The starting design was a helical minibinder of 71 residues, set against an acidic face of the glycine cleavage system H protein.

Target sequence: MNPNDRSYTREHEWIIVEDAGTRRALVGITHFAQDQLGDIVYFELPKVGDTVAQLGKMGEVESVKAVSDLYSPVSGEVIEINSALTDRPELTNEDPFGEGWLVRVTMSDATELDSLLSAEEYNAFVAEQH

Starting binder: SEEKVRIIREIVDRRLAGESRRARALVFNYLKTWLRTGVFEEDLSRRRLLTEEQKALGRQIHAELRARFGQ

Computed backbone of the complex, before any changes:
Amino acid sequence: MNPNDRSYTREHEWIIVEDAGTRRALVGITHFAQDQLGDIVYFELPKVGDTVAQLGKMGEVESVKAVSDLYSPVSGEVIEINSALTDRPELTNEDPFGEGWLVRVTMSDATELDSLLSAEEYNAFVAEQH
Amino acid sequence: SEEKVRIIREIVDRRLAGESRRARALVFNYLKTWLRTGVFEEDLSRRRLLTEEQKALGRQIHAELRARFGQ
Repeated sequence: MNPNDRSYTREHEWIIVEDAGTRRALVGITHFAQDQLGDIVYFELPKVGDTVAQLGKMGEVESVKAVSDLYSPVSGEVIEINSALTDRPELTNEDPFGEGWLVRVTMSDATELDSLLSAEEYNAFVAEQH
Repeated sequence: SEEKVRIIREIVDRRLAGESRRARALVFNYLKTWLRTGVFEEDLSRRRLLTEEQKALGRQIHAELRARFGQ
């Protein structure tokens, strides 16, 4: 379901810390998010070098039935984007917690993670929605 | 199939050669999704990233592929 090794936003993004020393983290959307979207056809992602703000809009996702904004779980600098999504955005439908990742960031303030939801808290939040 | 996806990419790359990489990717992915699901969004969404000309090209390619693939 929702892995316990990462944190979650109420906008249905996840973030997992890859290396605490360098403050490197990976960001994506949850299974619930991709399920609600349906077949994803396009991502508008930030560029490498862009600055993102915690819970600030960082991009957009388009599916066959909806367009939704993407929000960053933390403040930081984008250091990598998942270039596979240009030709295979469905990777996010198929493997939202793995190969379907969106961006890698260097966090500017790792204490922002403390304000995010654990998997248990996120599960409770999603259950209240439906 | 892999062969049909390769045909879609070839046609999109040729017909939208003068368009941005993002426009080509979007049209390609709508067509690939149609191949998988049987449903094509004829308006090619309400995306500001596609011009009406680009949307028209997508619809033309879709119609041609329906004939070529027997659907």

All structures and binding outcomes here were computed, and none was measured.

The binder's second helix made most of the contacts. Its Arg22 and Leu26 lay against target Tyr42, Asn29 hydrogen-bonded to the backbone of target Val41 and Thr86, and Tyr30 met target Val41, Glu62 and Val64. Around them, binder Arg9, Arg22, Lys32, Arg36 and Arg47 formed salt bridges with target Asp87, Glu44, Glu90, Asp39 and Glu62, respectively. Each new design was made from, and compared with, the best so far, its parent.

## Design 1

R22Q+L26Y+L49E was predicted to be harmless, without real gain. Binder Gln22 kept its hold on target Tyr42 but lost the Glu44 salt bridge, while Tyr26 added a hydrogen bond to target Glu62. In the binder's loop, Glu49 brought a like charge near target Glu44. Gains and losses may have cancelled, and the parent stayed.

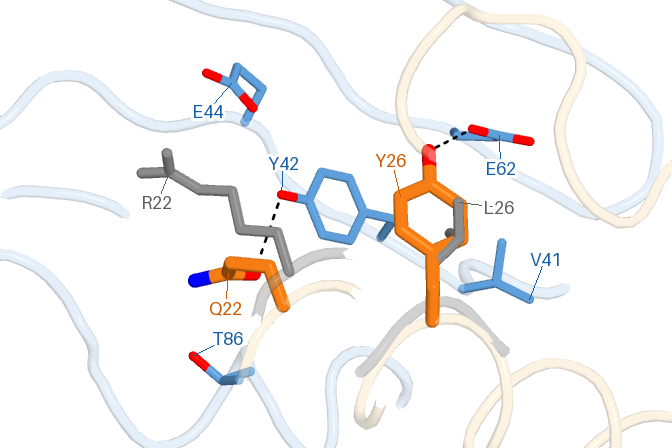
L26Y and R22Q near target Tyr42, Glu44 and Glu62, with old side chains gray, new ones orange and target residues blue. In every panel, a dashed line is a polar contact in that particular model; the text counts only contacts that most of the models share.

## Design 2

With I11L+T33V, the modelled interface improved greatly. Binder Thr33 had rested against target Asp39; valine, similar in size but with a methyl replacing the hydroxyl, also reached target Val64. Binder Arg48 gained a salt bridge to target Glu60. Position 11, in the first helix, had no lasting contact either way, so hydrophobic packing at 33 seemed the likelier cause, though it was not isolated. Both substitutions were carried forward.

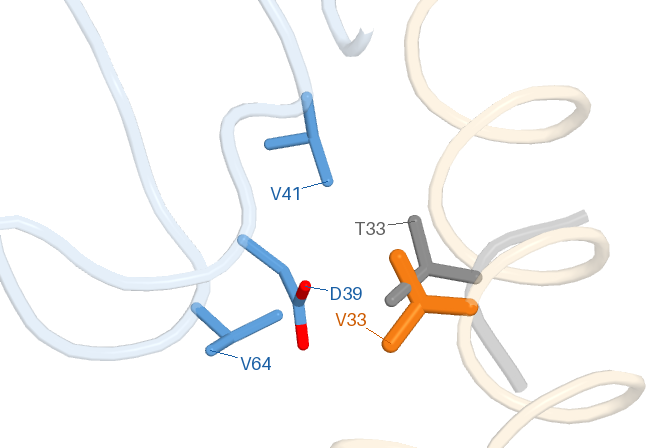
T33V beside target Asp39, Val41 and Val64.

## Design 3

R9Y+L26Y+R47W was predicted to be very harmful. Binder Tyr9 lost the salt bridge to target Asp87. Trp47 only grazed target Glu62, where arginine had paired with the carboxylate and bonded to the backbone of Ser63 and Val64. Binder Tyr26 again bonded to target Glu62 and had been tolerated earlier, which cast suspicion on the arginine replacements.

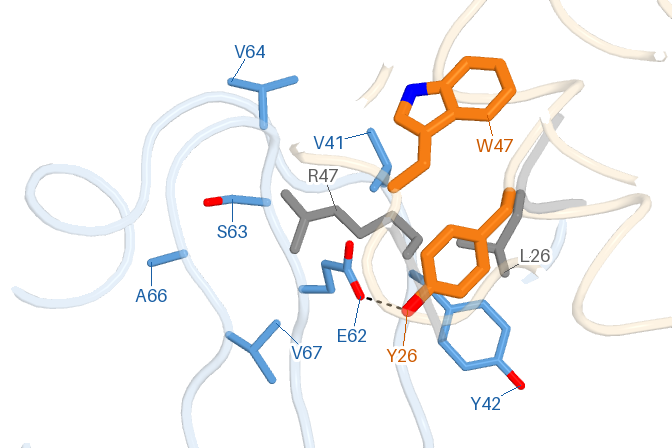
R47W and L26Y with target Tyr42, Glu62, Ser63 and Val64.

## Design 4

The modelled interface deteriorated sharply with R22M+K32E+D43S, and the binder could not be placed reliably. In the parent, Arg22 and Lys32 had paired with target Glu44 and Glu90, while Asp43 only brushed target Val64. Removing one positive charge and reversing another probably suited this acidic surface poorly.

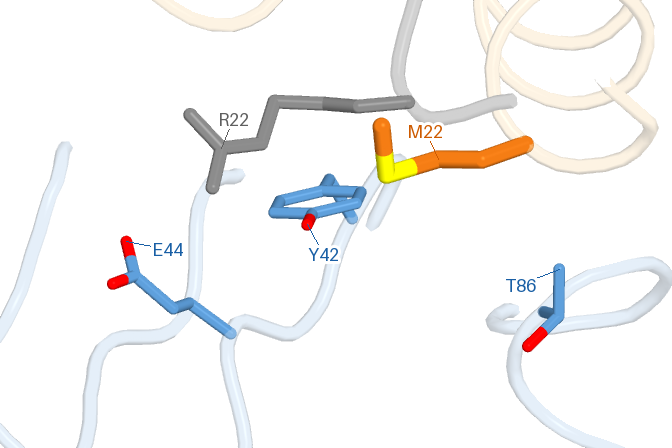
R22M near target Tyr42, Glu44 and Thr86.

## Design 5

F28D+R47P+L49P was predicted to be strongly harmful, leaving no trustworthy binding mode. The prolines replaced loop residues that had engaged target Glu62 and Tyr42. Proline restricts the backbone and lacks an amide hydrogen, so the loop may have been distorted. Binder Asp28 also put an acid where phenylalanine had skirted target Asp87.

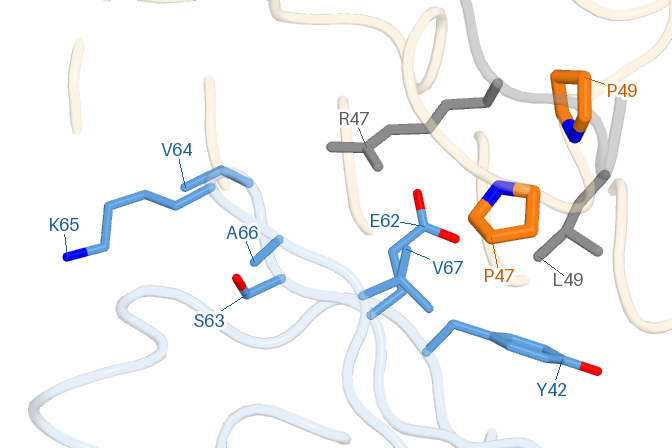
R47P and L49P laid onto the parent's pose, near target Tyr42, Glu62 and Val64.

## Design 6

R22W+K32L+R36E made the modelled interface deteriorate badly. The second helix gave up the side chains that had paired with target Glu44, Glu90 and Asp39, with an acid now at binder position 36. Lost charge complementarity was a plausible cause, but the complex was too uncertain to show new contacts.

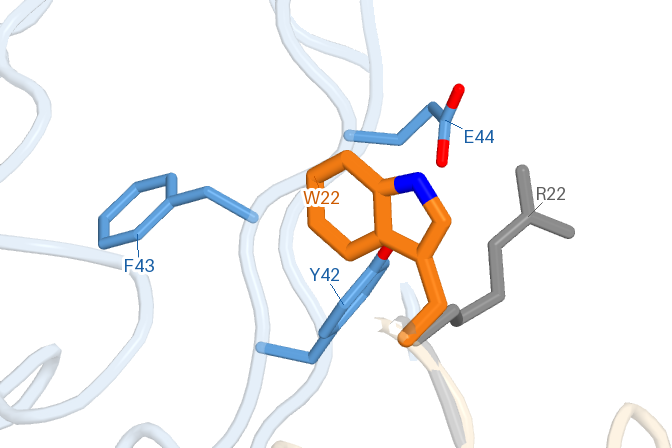
R22W laid onto the parent's pose, beside target Tyr42, Phe43 and Glu44.

## Design 7

V27A+E41Y+D43N was predicted to be helpful. In the binder's third helix, Tyr41 settled against target Val64, which glutamate had hardly reached, while Ala27 and Asn43 made no stable contact. Binder Arg46 gained hydrogen bonds to target Glu62 and the Val64 backbone, although Arg22 lost its hydrogen bond to target Tyr42. The benefit could have come from the new ring or from this rearrangement. The design became the parent.

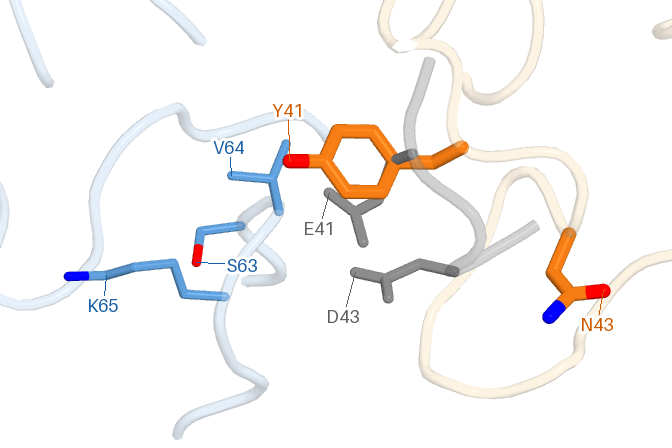
E41Y and D43N near target Ser63, Val64 and Lys65.

## Design 8

With R22Y+R36D, the modelled interface deteriorated greatly. Binder Tyr22 still lay on target Tyr42 but could not form the salt bridge to Glu44, and Asp36 lost touch with target Asp39. Aromatic packing apparently could not make up for the missing charge pairs.

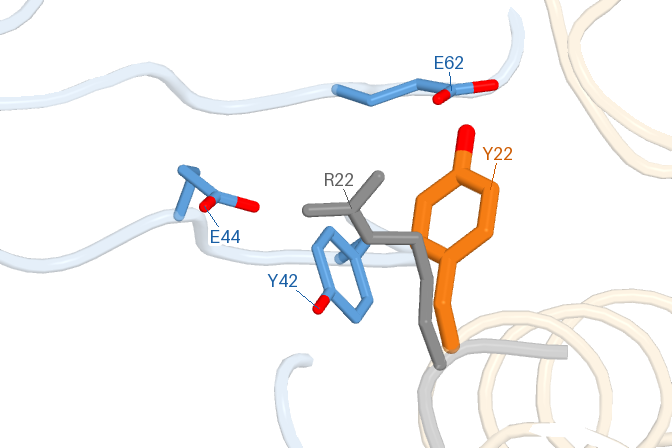
R22Y with target Tyr42, Glu44 and Glu62.

## Design 9

V33L+A56E was predicted to be very harmful. Binder Leu33 touched target Asp39 as well as Val64, but Tyr30 came away from target Val64, Arg46 from the target's Lys65 backbone, and Arg47 lost its salt bridge to target Glu62. The larger leucine may have displaced its neighbours. Glu56, in the fourth helix, made no steady contact, though its negative charge could also have mattered.

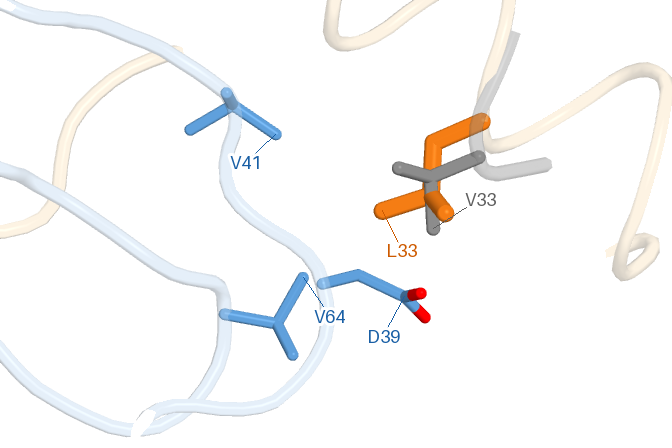
V33L among target Asp39, Val41 and Val64.

## Design 10

L26F+Y41W+R46W brought a large deterioration in the modelled interface. Binder Phe26 spread across target Val41, Tyr42 and Glu62, but Trp41 lost target Val64. Binder Trp46 scarcely met target Glu62, whereas arginine had lain along Glu62, Lys65 and Ala66 and bonded to the target backbone. The bulky rings seemed a poor exchange for these polar contacts.

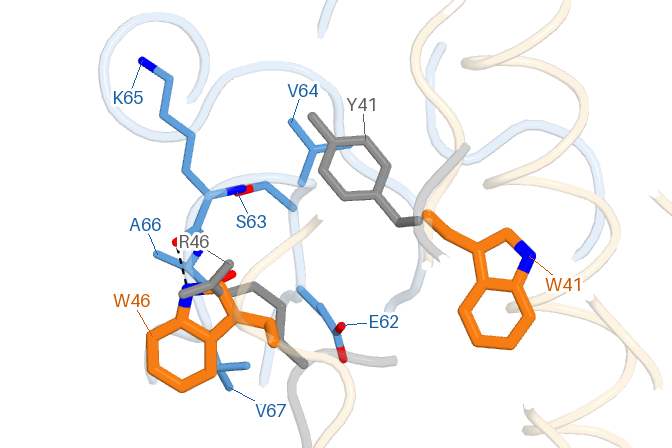
R46W and Y41W along the target stretch from Glu62 to Val67.

## Design 11

K32E+R46K was predicted to be severely harmful, and no dependable complex emerged. Binder Lys32 had bonded to the backbone of target Asp87 and paired with Glu90, which glutamate would be expected to repel. Lysine at binder position 46 kept the charge but lacked arginine's broad hydrogen-bonding group, so either substitution could have contributed.

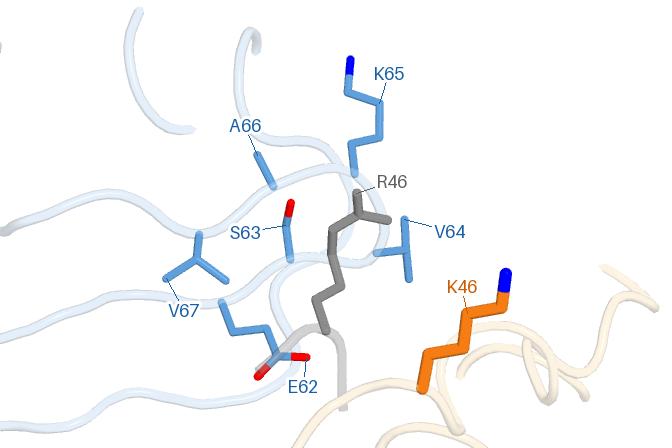
R46K laid onto the parent's pose, near target Glu62, Val64 and Lys65.

## Design 12

The modelled interface also deteriorated steeply with K32E+R47H, leaving the binder's position uncertain. Binder Arg47 had bridged target Glu44, Glu60 and Glu62, a role unsuited to a mostly neutral histidine. Every design carrying K32E had now lost a reliable fit, which implicated that reversal, although it was never tried alone.

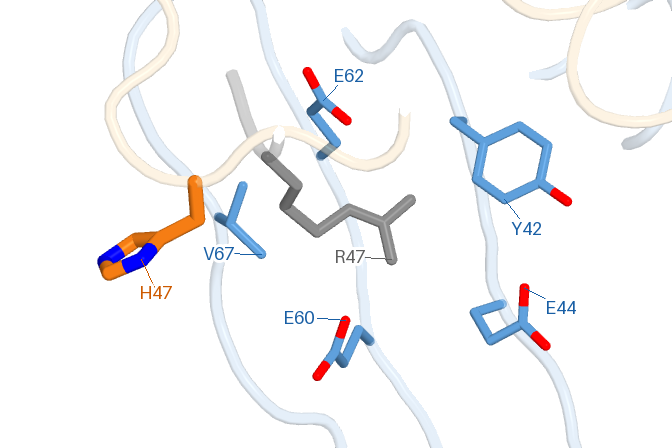
R47H near target Glu44, Glu60, Glu62 and Val67.

## Design 13

R22F+N29I+Y41I was predicted to be highly harmful, with no convincing placement of the binder. Isoleucine could not reproduce the side-chain hydrogen bonds from binder Asn29 to the backbone of target Val41 and Thr86, which may have held the helix in register. The design also removed the arginine paired with target Glu44 and the tyrosine against target Val64, so the cause remained open.

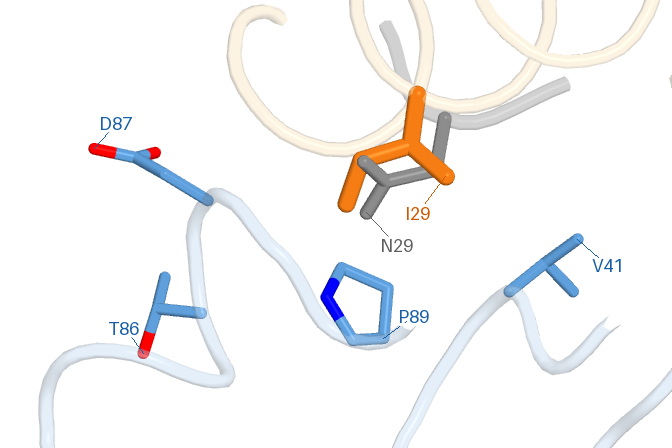
N29I among target Val41, Thr86, Asp87 and Pro89.

## Design 14

With R9N+F28E+V33L, the modelled interface deteriorated markedly. Target Asp87 lost its salt bridge with binder Arg9 and faced a like charge in place of the Phe28 ring, probably an unfavorable combination. Binder Lys32 also parted from target Glu90. Binder Leu33 touched target Asp39 instead of Val64, and, as with the earlier leucine, Tyr30 lost its contact with that target valine.

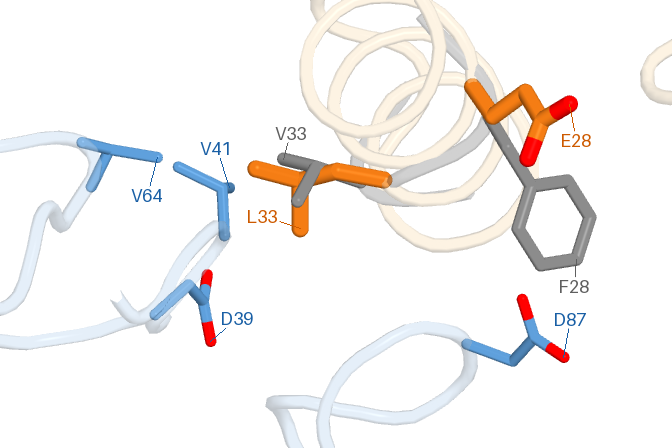
V33L and F28E with target Asp39, Val41, Val64 and Asp87.

## Design 15

Y41E+R47S was predicted to be helpful. Binder position 41 returned to glutamate and left target Val64, which now met binder Asn43 and lost binder Val33. Ser47 traded arginine's salt bridges for a hydrogen bond to target Glu62, which also gained one from the backbone of binder Arg48. Binder Leu26 reached target Val41. A small polar residue may have let the loop settle more closely, though the substitutions were not separated. Both were kept.

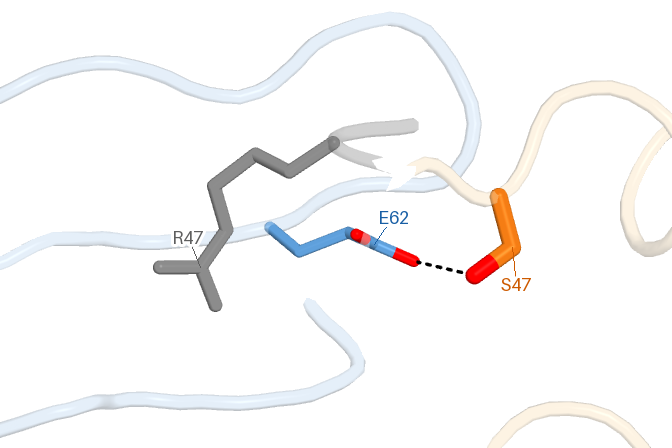
R47S beside target Glu62, with the old binder laid onto the new pose.

## Design 16

F28R+L49R was predicted to be very harmful. Binder Arg28 replaced packing against target Asp87 with a salt bridge, and Arg49 paired with target Glu60 and Glu62 while still lying on Tyr42. However, binder Arg9 lost target Asp87, Asn29 lost the target's Thr86 backbone, and the loop's backbone hydrogen bonds to target Glu62 disappeared. The new arginines seemed to compete with existing contacts, and the parent was retained.

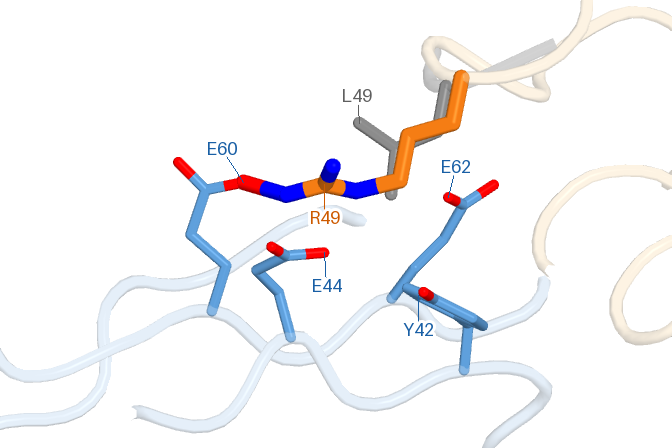
L49R near target Tyr42, Glu44, Glu60 and Glu62.

## What the predictions favored

Design 15 was the best overall, with a confidently modelled interface that was greatly improved over the start. Its net substitutions were I11L+V27A+T33V+D43N+R47S.

Final binder: SEEKVRIIRELVDRRLAGESRRARALAFNYLKVWLRTGVFEENLSRSRLLTEEQKALGRQIHAELRARFGQ

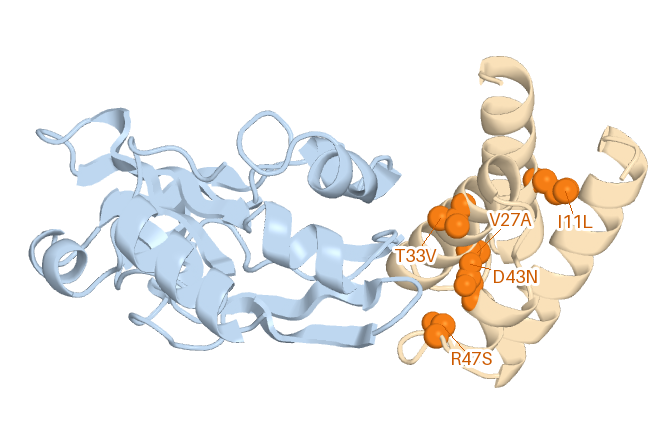
The whole final complex, with the target pale blue, the binder pale orange and side chains that differ from the start as orange spheres.

The predictions favored a binder whose second helix covered target Val41, Tyr42 and Val64 with Leu26 and Tyr30, offered Asn29 to the target backbone, and kept a compact valine at 33. Around this centre, they favored basic side chains at binder positions 9, 32 and 36, facing target Asp87, Glu90 and Asp39. No design replacing binder Arg22 improved on its parent, although in the final model it only packed against target Tyr42. Further along, the favored arrangement had binder Asn43 and Arg46 at target Val64, a small polar Ser47 and the loop backbone bonding to target Glu62, and Leu49 against target Tyr42.

Because substitutions came in groups, the individual warnings remained inferences. The predictions disfavored designs with acids at binder positions 28, 32 or 36, leucine at 33, isoleucine at 29, tryptophan at 46 or 47, or prolines in the loop. Even on this acidic target, they did not favor extra arginines whose salt bridges came at the expense of established contacts.